Designing a minibinder against an ArpU family regulator

The target is an ArpU family phage packaging/lysis transcriptional regulator from Bacillota.

Target sequence: MDVLAIPQIDRKGTARKVKKFFEYDYPGICRRAGNNPAGIKAVVIDGMPKSPSFDNSSEEKLTDFIEKQVDYEKVVKAIRALDEMSKDIIMYNIIEKQSNSWCYRRFHMTSSRYDDYKKYALNAFADSYEYQTFGETDLHEYLSD

Starting binder sequence: SEDERELERLYEEALEAQREFEEAKERAGGDYGADEFVDAFRNLIAKAKAALDKLREIRRKNE

Backbone model:
């Protein structure tokens, strides 16, 4: 007996999981990549060694640098793939932690309309990030039957 | 050697890309979705990977 089921997405649950990802996981991803999770306020990061060497130490340091950038790159790509409104919501409201009211006033919409756009933006990020991580990180919440 | 000169060139390009990334980050003012920031970031990773690939090639040849 073959049972085929396409799981349906709980949009509210997915939005909550994406918010938790940016609250609990994203800061560590940024720090491991040498980047400030709150933006540019800590402008200088130490990246690559200043002098090259042809030994194993240089290979290890360069490998470590690249590997730590990969997780951060996936988040950046996932955000960049969003439509402009969704991208702005993630950057201002979620990452920079501007209030909901600051955001819906800036975007010239009601609180209720903004809540709908925000739920859409958070769900769009879940879709994009699953793609960028090749399915390794799935931030969707699924409805039970 | 020619391989070693190429590695030094690639490494210098990666260091320049790092400087340009830091400058792009400053100009973007925290907008991590800005084209300038993302392009500079991608370029840095690409240049670092190119230098790593060349270093590995040299080490394999010298085994």
């Amino acid at each position: 007996m073959d049972v085929l089921a396409i799981p349906q997405i709980d949009r509210k649950g997915t939005a909550r999981k994406v918010k938790k990802f940016f609250e609990y996981d994203y800061p560590g991803i940024c720090r491991r990549a040498g980047n400030n999770p709150a933006g540019i306020k800590a402008v200088v990061i130490d990246g690559m060694p200043k002098s090259p060497s042809f030994d194993n130490s240089s290979e290890e340091k360069l490998t470590d640098f690249i590997e730590k950038q990969v997780d951060y790159e996936k988040v950046v790509k996932a955000i960049r793939a969003l439509d402009e409104m969704s991208k702005d919501i993630i950057m201002y409201n979620i990452i920079e932690k501007q209030s909901n009211s600051w955001c819906y006033r800036r975007f010239h919409m009601t609180s209720s309309r903004y809540d709908d756009y925000k739920k859409y933006a958070l769900n769009a990020f879940a879709d994009s990030y699953e793609y960028q991580t090749f399915g390794e990180t799935d931030l969707h919440e699924y409805l039970s039957d | 050697s020619e391989d070693e000169r190429e590695l030094e060139r690639l490494y210098e390009e990666a260091l320049e890309a790092q400087r340009e990334f830091e400058e792009a980050k400053e100009r973007a003012g925290g907008d991590y979705g800005a084209d300038e920031f993302v392009d500079a970031f991608r370029n840095l990773i690409a240049k670092a990977k190119a230098a790593l690939d060349k270093l590995r090639e040299i080490r394999r040849k010298n085994e």

All structures and effects described here are computed predictions that no experiment has verified.

What happens when L7→Y puts an aromatic ring on the binder's first helix?

Prediction: The mutation is strongly deleterious relative to the starting design, our baseline. L7 rests against target F54, whereas the mutant cannot be placed reliably on the target. Tyrosine may be too bulky or polar for this spot.

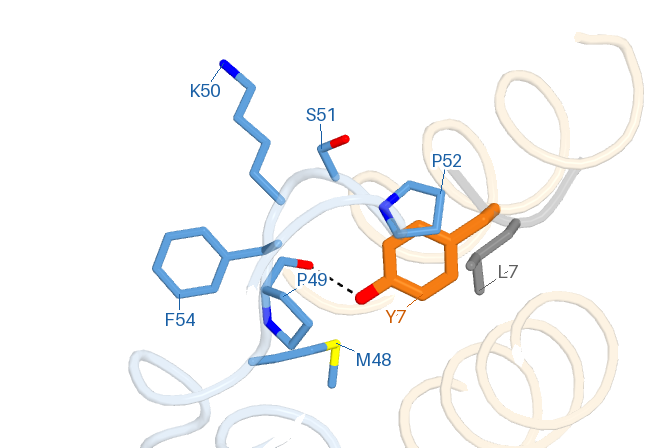
L7→Y near target P52 and F54, with the old side chain gray, the new one orange and target residues blue. Each close-up shows one of several predicted models, with close polar atoms joined by dashes; the description keeps to bonds found in a majority of the models.

How does the binder fare with Y11→I + L55→H, one mutation on each helix?

Prediction: The pair is damaging. In the baseline, Y11 lies against target M48, S51 and P52 and hydrogen bonds to the P49 backbone, while L55 meets target F54, S58 and E59. The mutant has no dependable pose, and either substitution could be responsible.

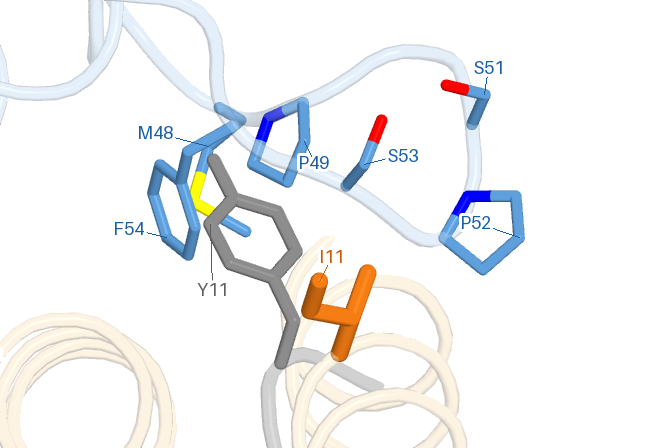
Y11→I beside target M48, P49, S51 and P52.

What if E4→W places a large ring near the binder's N-terminus?

Prediction: This is deleterious. E4 touches target F54, which might seem a natural partner for tryptophan, yet the modelled complex becomes uncertain.

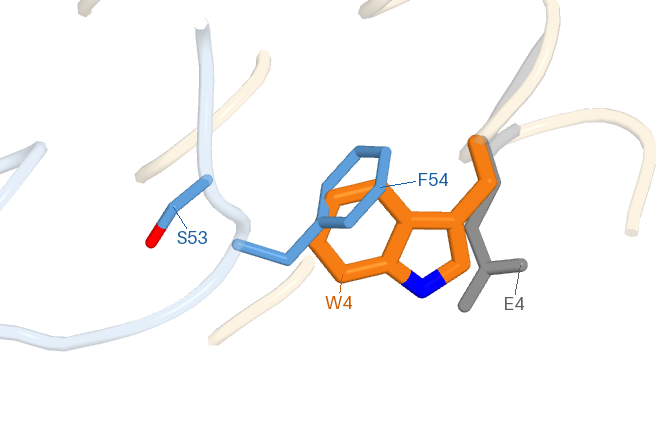
E4→W overlaid on the baseline pose, with target S53 and F54.

What comes of reversing a charge and enlarging an alanine with K25→E + A48→L?

Prediction: The combination is damaging. K25 only grazes target N35 and I45, while A48 nestles against target F65 and I66. Leucine could crowd that close fit, but the mutant's placement is unclear and the charge reversal may also matter.

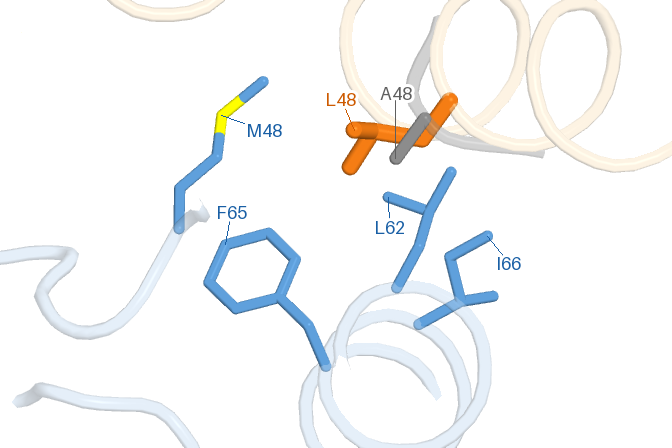
A48→L among target M48, L62, F65 and I66.

Does removing a methyl group with A14→G matter?

Prediction: The change is neutral, and the baseline stays. A14, on the first helix, contacts target M48, whereas glycine merely brushes target I45. The binder shifts so that its L7 and E8 meet target M48 instead, which may compensate.

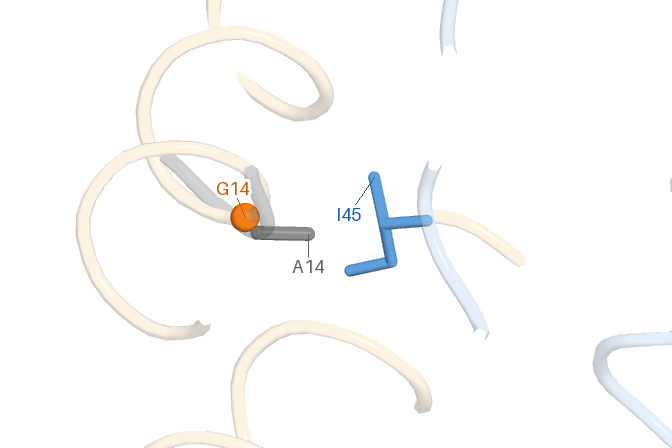
A14→G near target I45, with the old binder overlaid on the new pose.

How about a long, charged side chain on the second helix, A48→K?

Prediction: Lysine is severely damaging. Alanine's fit against target F65 and I66 gives way to an unresolved pose. Both bulk and the cost of burying a charge in this hydrophobic patch are plausible causes.

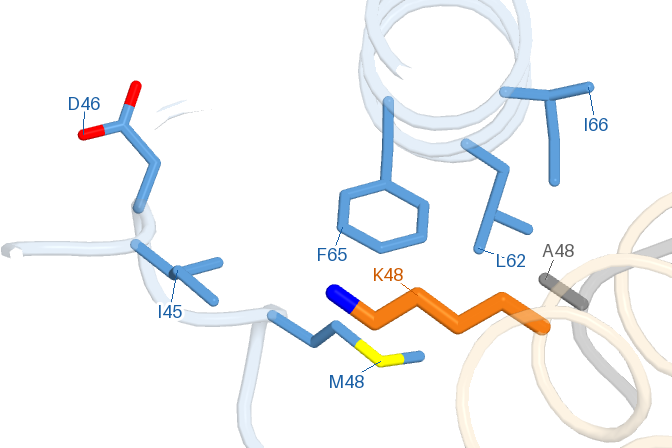
A48→K with target L62, F65 and I66.

What does an aliphatic side chain do at the binder's tip, in E4→L?

Prediction: The effect is deleterious. No trustworthy arrangement replaces glutamate's contact with target F54. Leucine is much smaller than tryptophan, so size alone seems an unlikely explanation.

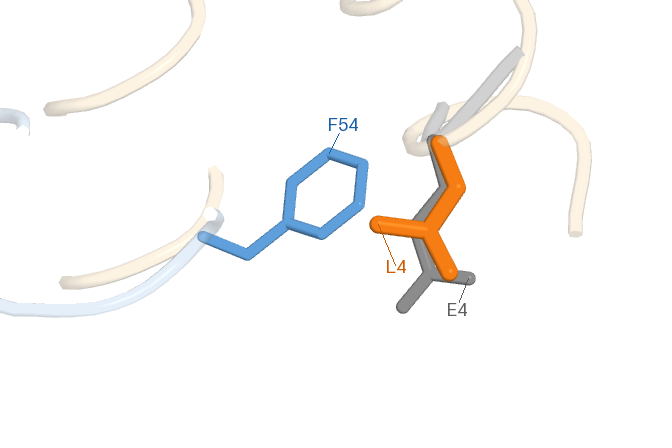
E4→L overlaid on the baseline pose beside target F54.

And E4→Y, which offers a ring with a polar hydroxyl?

Prediction: Tyrosine is damaging too, again leaving the pose by target F54 in doubt. All three replacements remove a negative charge, which often stabilizes the start of a helix, though the contacts do not establish that cause.

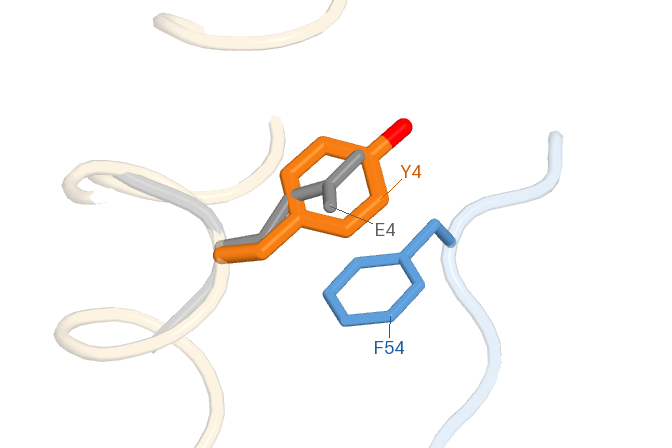
E4→Y overlaid on the baseline pose beside target F54.

What follows from changing both helices with L15→I + R42→S?

Prediction: The pair is beneficial and becomes the baseline. R42 held a positive charge near target R80, whereas serine hydrogen bonds to target E73. Position 15 trades target M48 for I45 and D46 as the pose shifts, bringing binder E4 and L7 onto target M48. Relief of repulsion is a reasonable explanation, although neither mutation is tested alone.

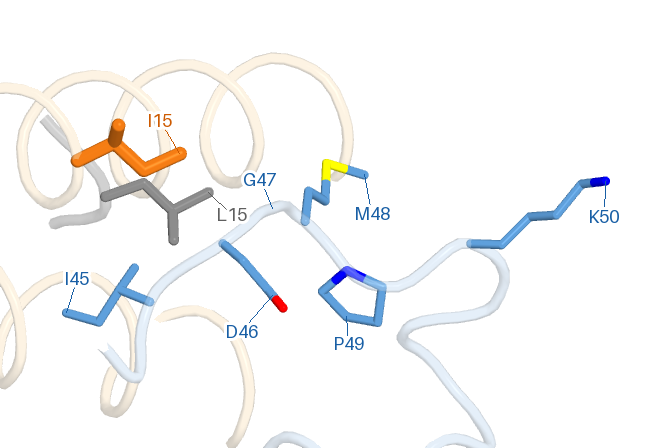
L15→I near target I45, D46 and M48.

What if G33→T adds a side chain to the loop between the binder's helices?

Prediction: Threonine is advantageous and is carried forward. Glycine scarcely reaches target R80 and K87, while threonine sits against both and against I79. It probably fills space along the nonpolar portions of these side chains.

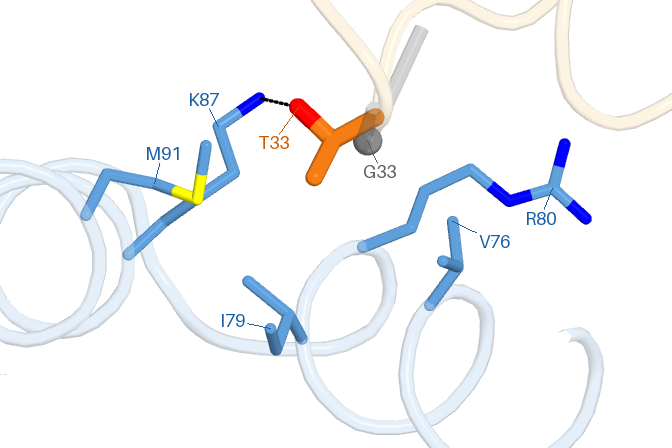
G33→T with target I79, R80 and K87.

How does the new baseline respond to Y11→W + I45→P?

Prediction: This mutant is strongly deleterious. In a shifted pose, W11 keeps target M48, P49 and L62 and adds a hydrogen bond to the P49 backbone. Binder I45 lay against target Q69, V70 and E73, but proline only skims the latter two. Proline also disrupts helices, making it the likelier culprit.

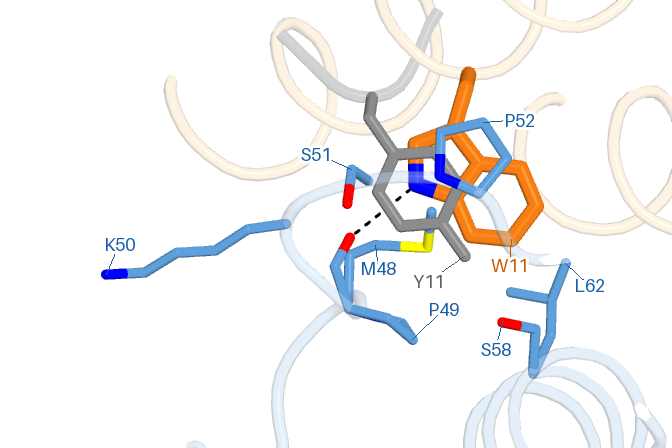
Y11→W among target M48, P49, P52 and L62.

What about removing one glutamate and adding another, E8→V + I45→E?

Prediction: The exchange is highly damaging. E8 contacts target M48 in the baseline, and binder I45 covers target Q69, V70 and E73. The mutant finds no convincing pose. Its new glutamate might be repelled by target E73, though valine's share is unknown.

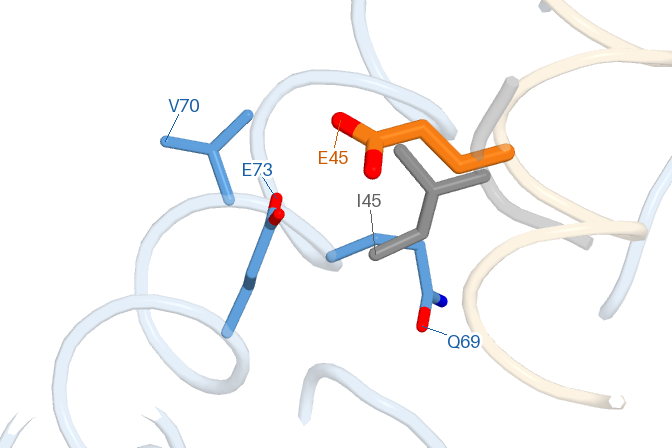
I45→E facing target Q69, V70 and E73.

What is the effect of making the second helix more positive with D35→N + L55→R?

Prediction: It is strongly deleterious. D35's salt bridge to target R80 becomes a hydrogen bond. As the binder shifts, position 55 keeps target E59 but exchanges P52 and S58 for F54, and forms no salt bridge. Losing either the charge pair or leucine's fit could explain the result.

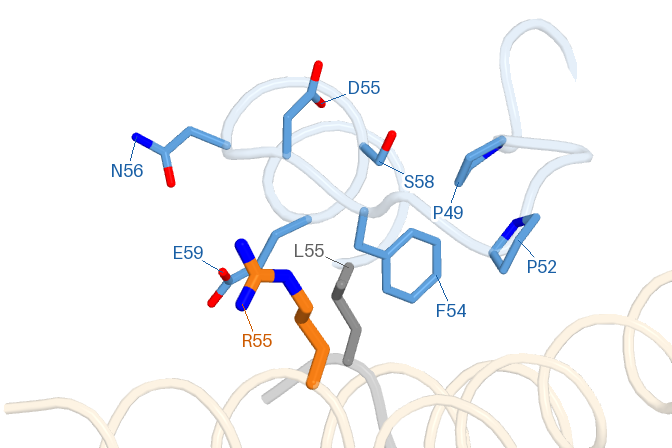
L55→R near target P52, F54, S58 and E59.

How does the binder's loop take the smaller side chain of Y32→I?

Prediction: Isoleucine is beneficial and joins the baseline. Position 32 keeps target M91 and swaps P37 for V76. A compact, branched hydrocarbon may fit better between valine and methionine.

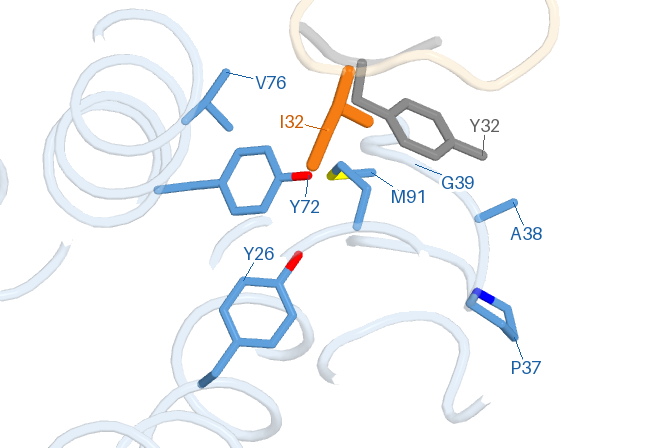
Y32→I with target P37, V76 and M91.

What happens when Y11→T takes a ring off the first helix?

Prediction: Threonine is tolerated but not adopted. It gives up tyrosine's contacts with target I45 and G47, keeps M48 and P49, and hydrogen bonds to the P49 backbone. The ring appears dispensable in this baseline.

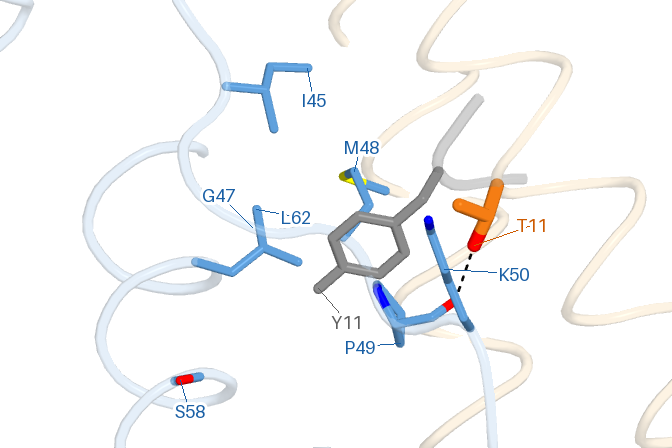
Y11→T beside target I45, G47, M48 and P49.

Does extra bulk early in the second helix, V38→W, make a difference?

Prediction: The outcome is neutral, so valine stays. Tryptophan adds target E73 and V76 to valine's K77 and R80. Meanwhile, binder T33 loses its packing against target I79 and R80, and binder D39 loses its salt bridge to R80, so gains and losses may cancel.

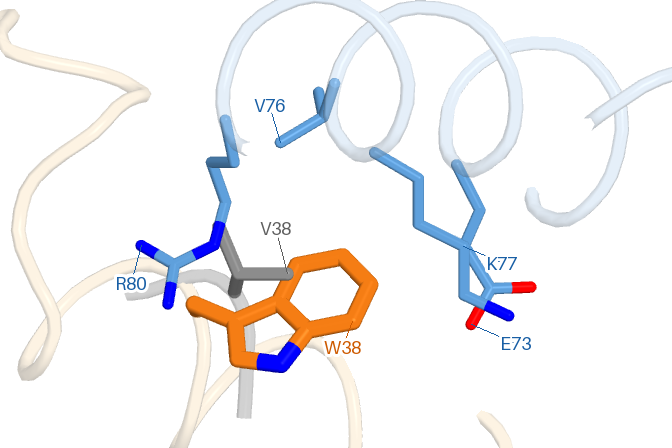
V38→W against target E73, V76, K77 and R80.

What results from replacing two second-helix phenylalanines, F37→M + F41→L?

Prediction: Together they are advantageous, and both are kept. Position 37 has no lasting target contact before or after, and position 41 retains target Y72 and E73 while losing Q69. The pose moves, returning binder E4 and L7 to target F54. These contacts do not clearly explain the gain.

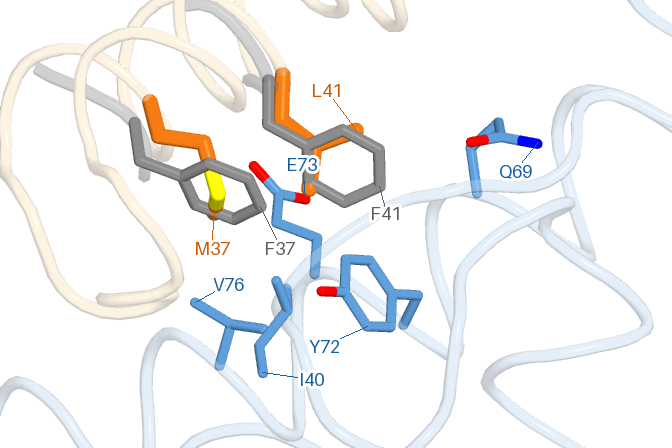
F37→M + F41→L with target Q69, Y72 and E73.

What do two valines bring in E22→V + T33→V?

Prediction: They are tolerated, leaving the baseline unchanged. Neither residue at position 22 steadily engages the target. Although the pose shifts, V33 meets target I79, R80 and K87 just as threonine does, suggesting that shape matters more here than the hydroxyl.

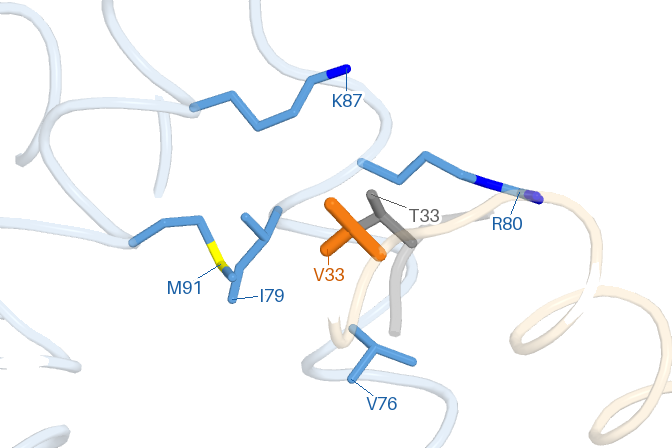
T33→V with target I79, R80 and K87.

The best design carries L15→I + Y32→I + G33→T + F37→M + F41→L + R42→S. It is predicted to be far better than the start, with a confidently modelled interface.

Final sequence: SEDERELERLYEEAIEAQREFEEAKERAGGDITADEMVDALSNLIAKAKAALDKLREIRRKNE

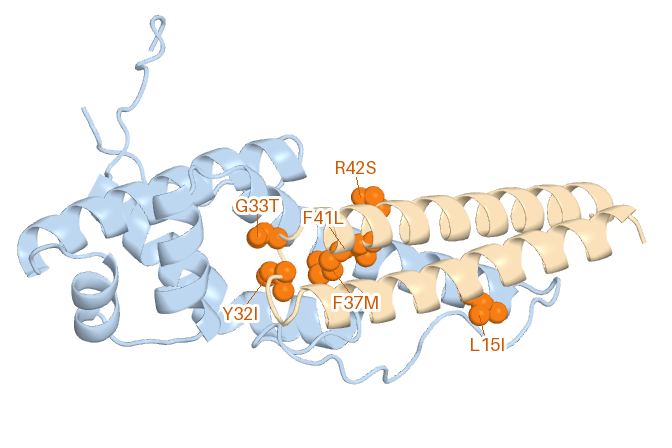
The final complex, with the target pale blue, the binder pale orange and side chains that differ from the start as orange spheres.

The predictions favor a binder whose second helix lays a hydrophobic stripe, L41, L44, I45, A48, L52 and L55, along the target helix from S58 to E73. Position 48 appears to need a small side chain. Polar contacts flank this stripe: binder D35 and D39 pair with target R80, binder S42 hydrogen bonds to target E73 and K77, and binder R56 and R59 pair with target E59.

In the binder's loop, compact branched residues are favored at 32 and 33, facing target V76, I79 and M91. On the first helix, E4 and L7 are best retained beside target F54, while positions 11 and 14 accept smaller residues near target M48.

The predictions argue against hydrophobic or aromatic replacements at binder position 4, tyrosine at 7 and lysine at 48. Less directly, since the evidence comes from paired mutations, they also discourage arginine at 42, proline or glutamate at 45, leucine at 48, and histidine or arginine at 55.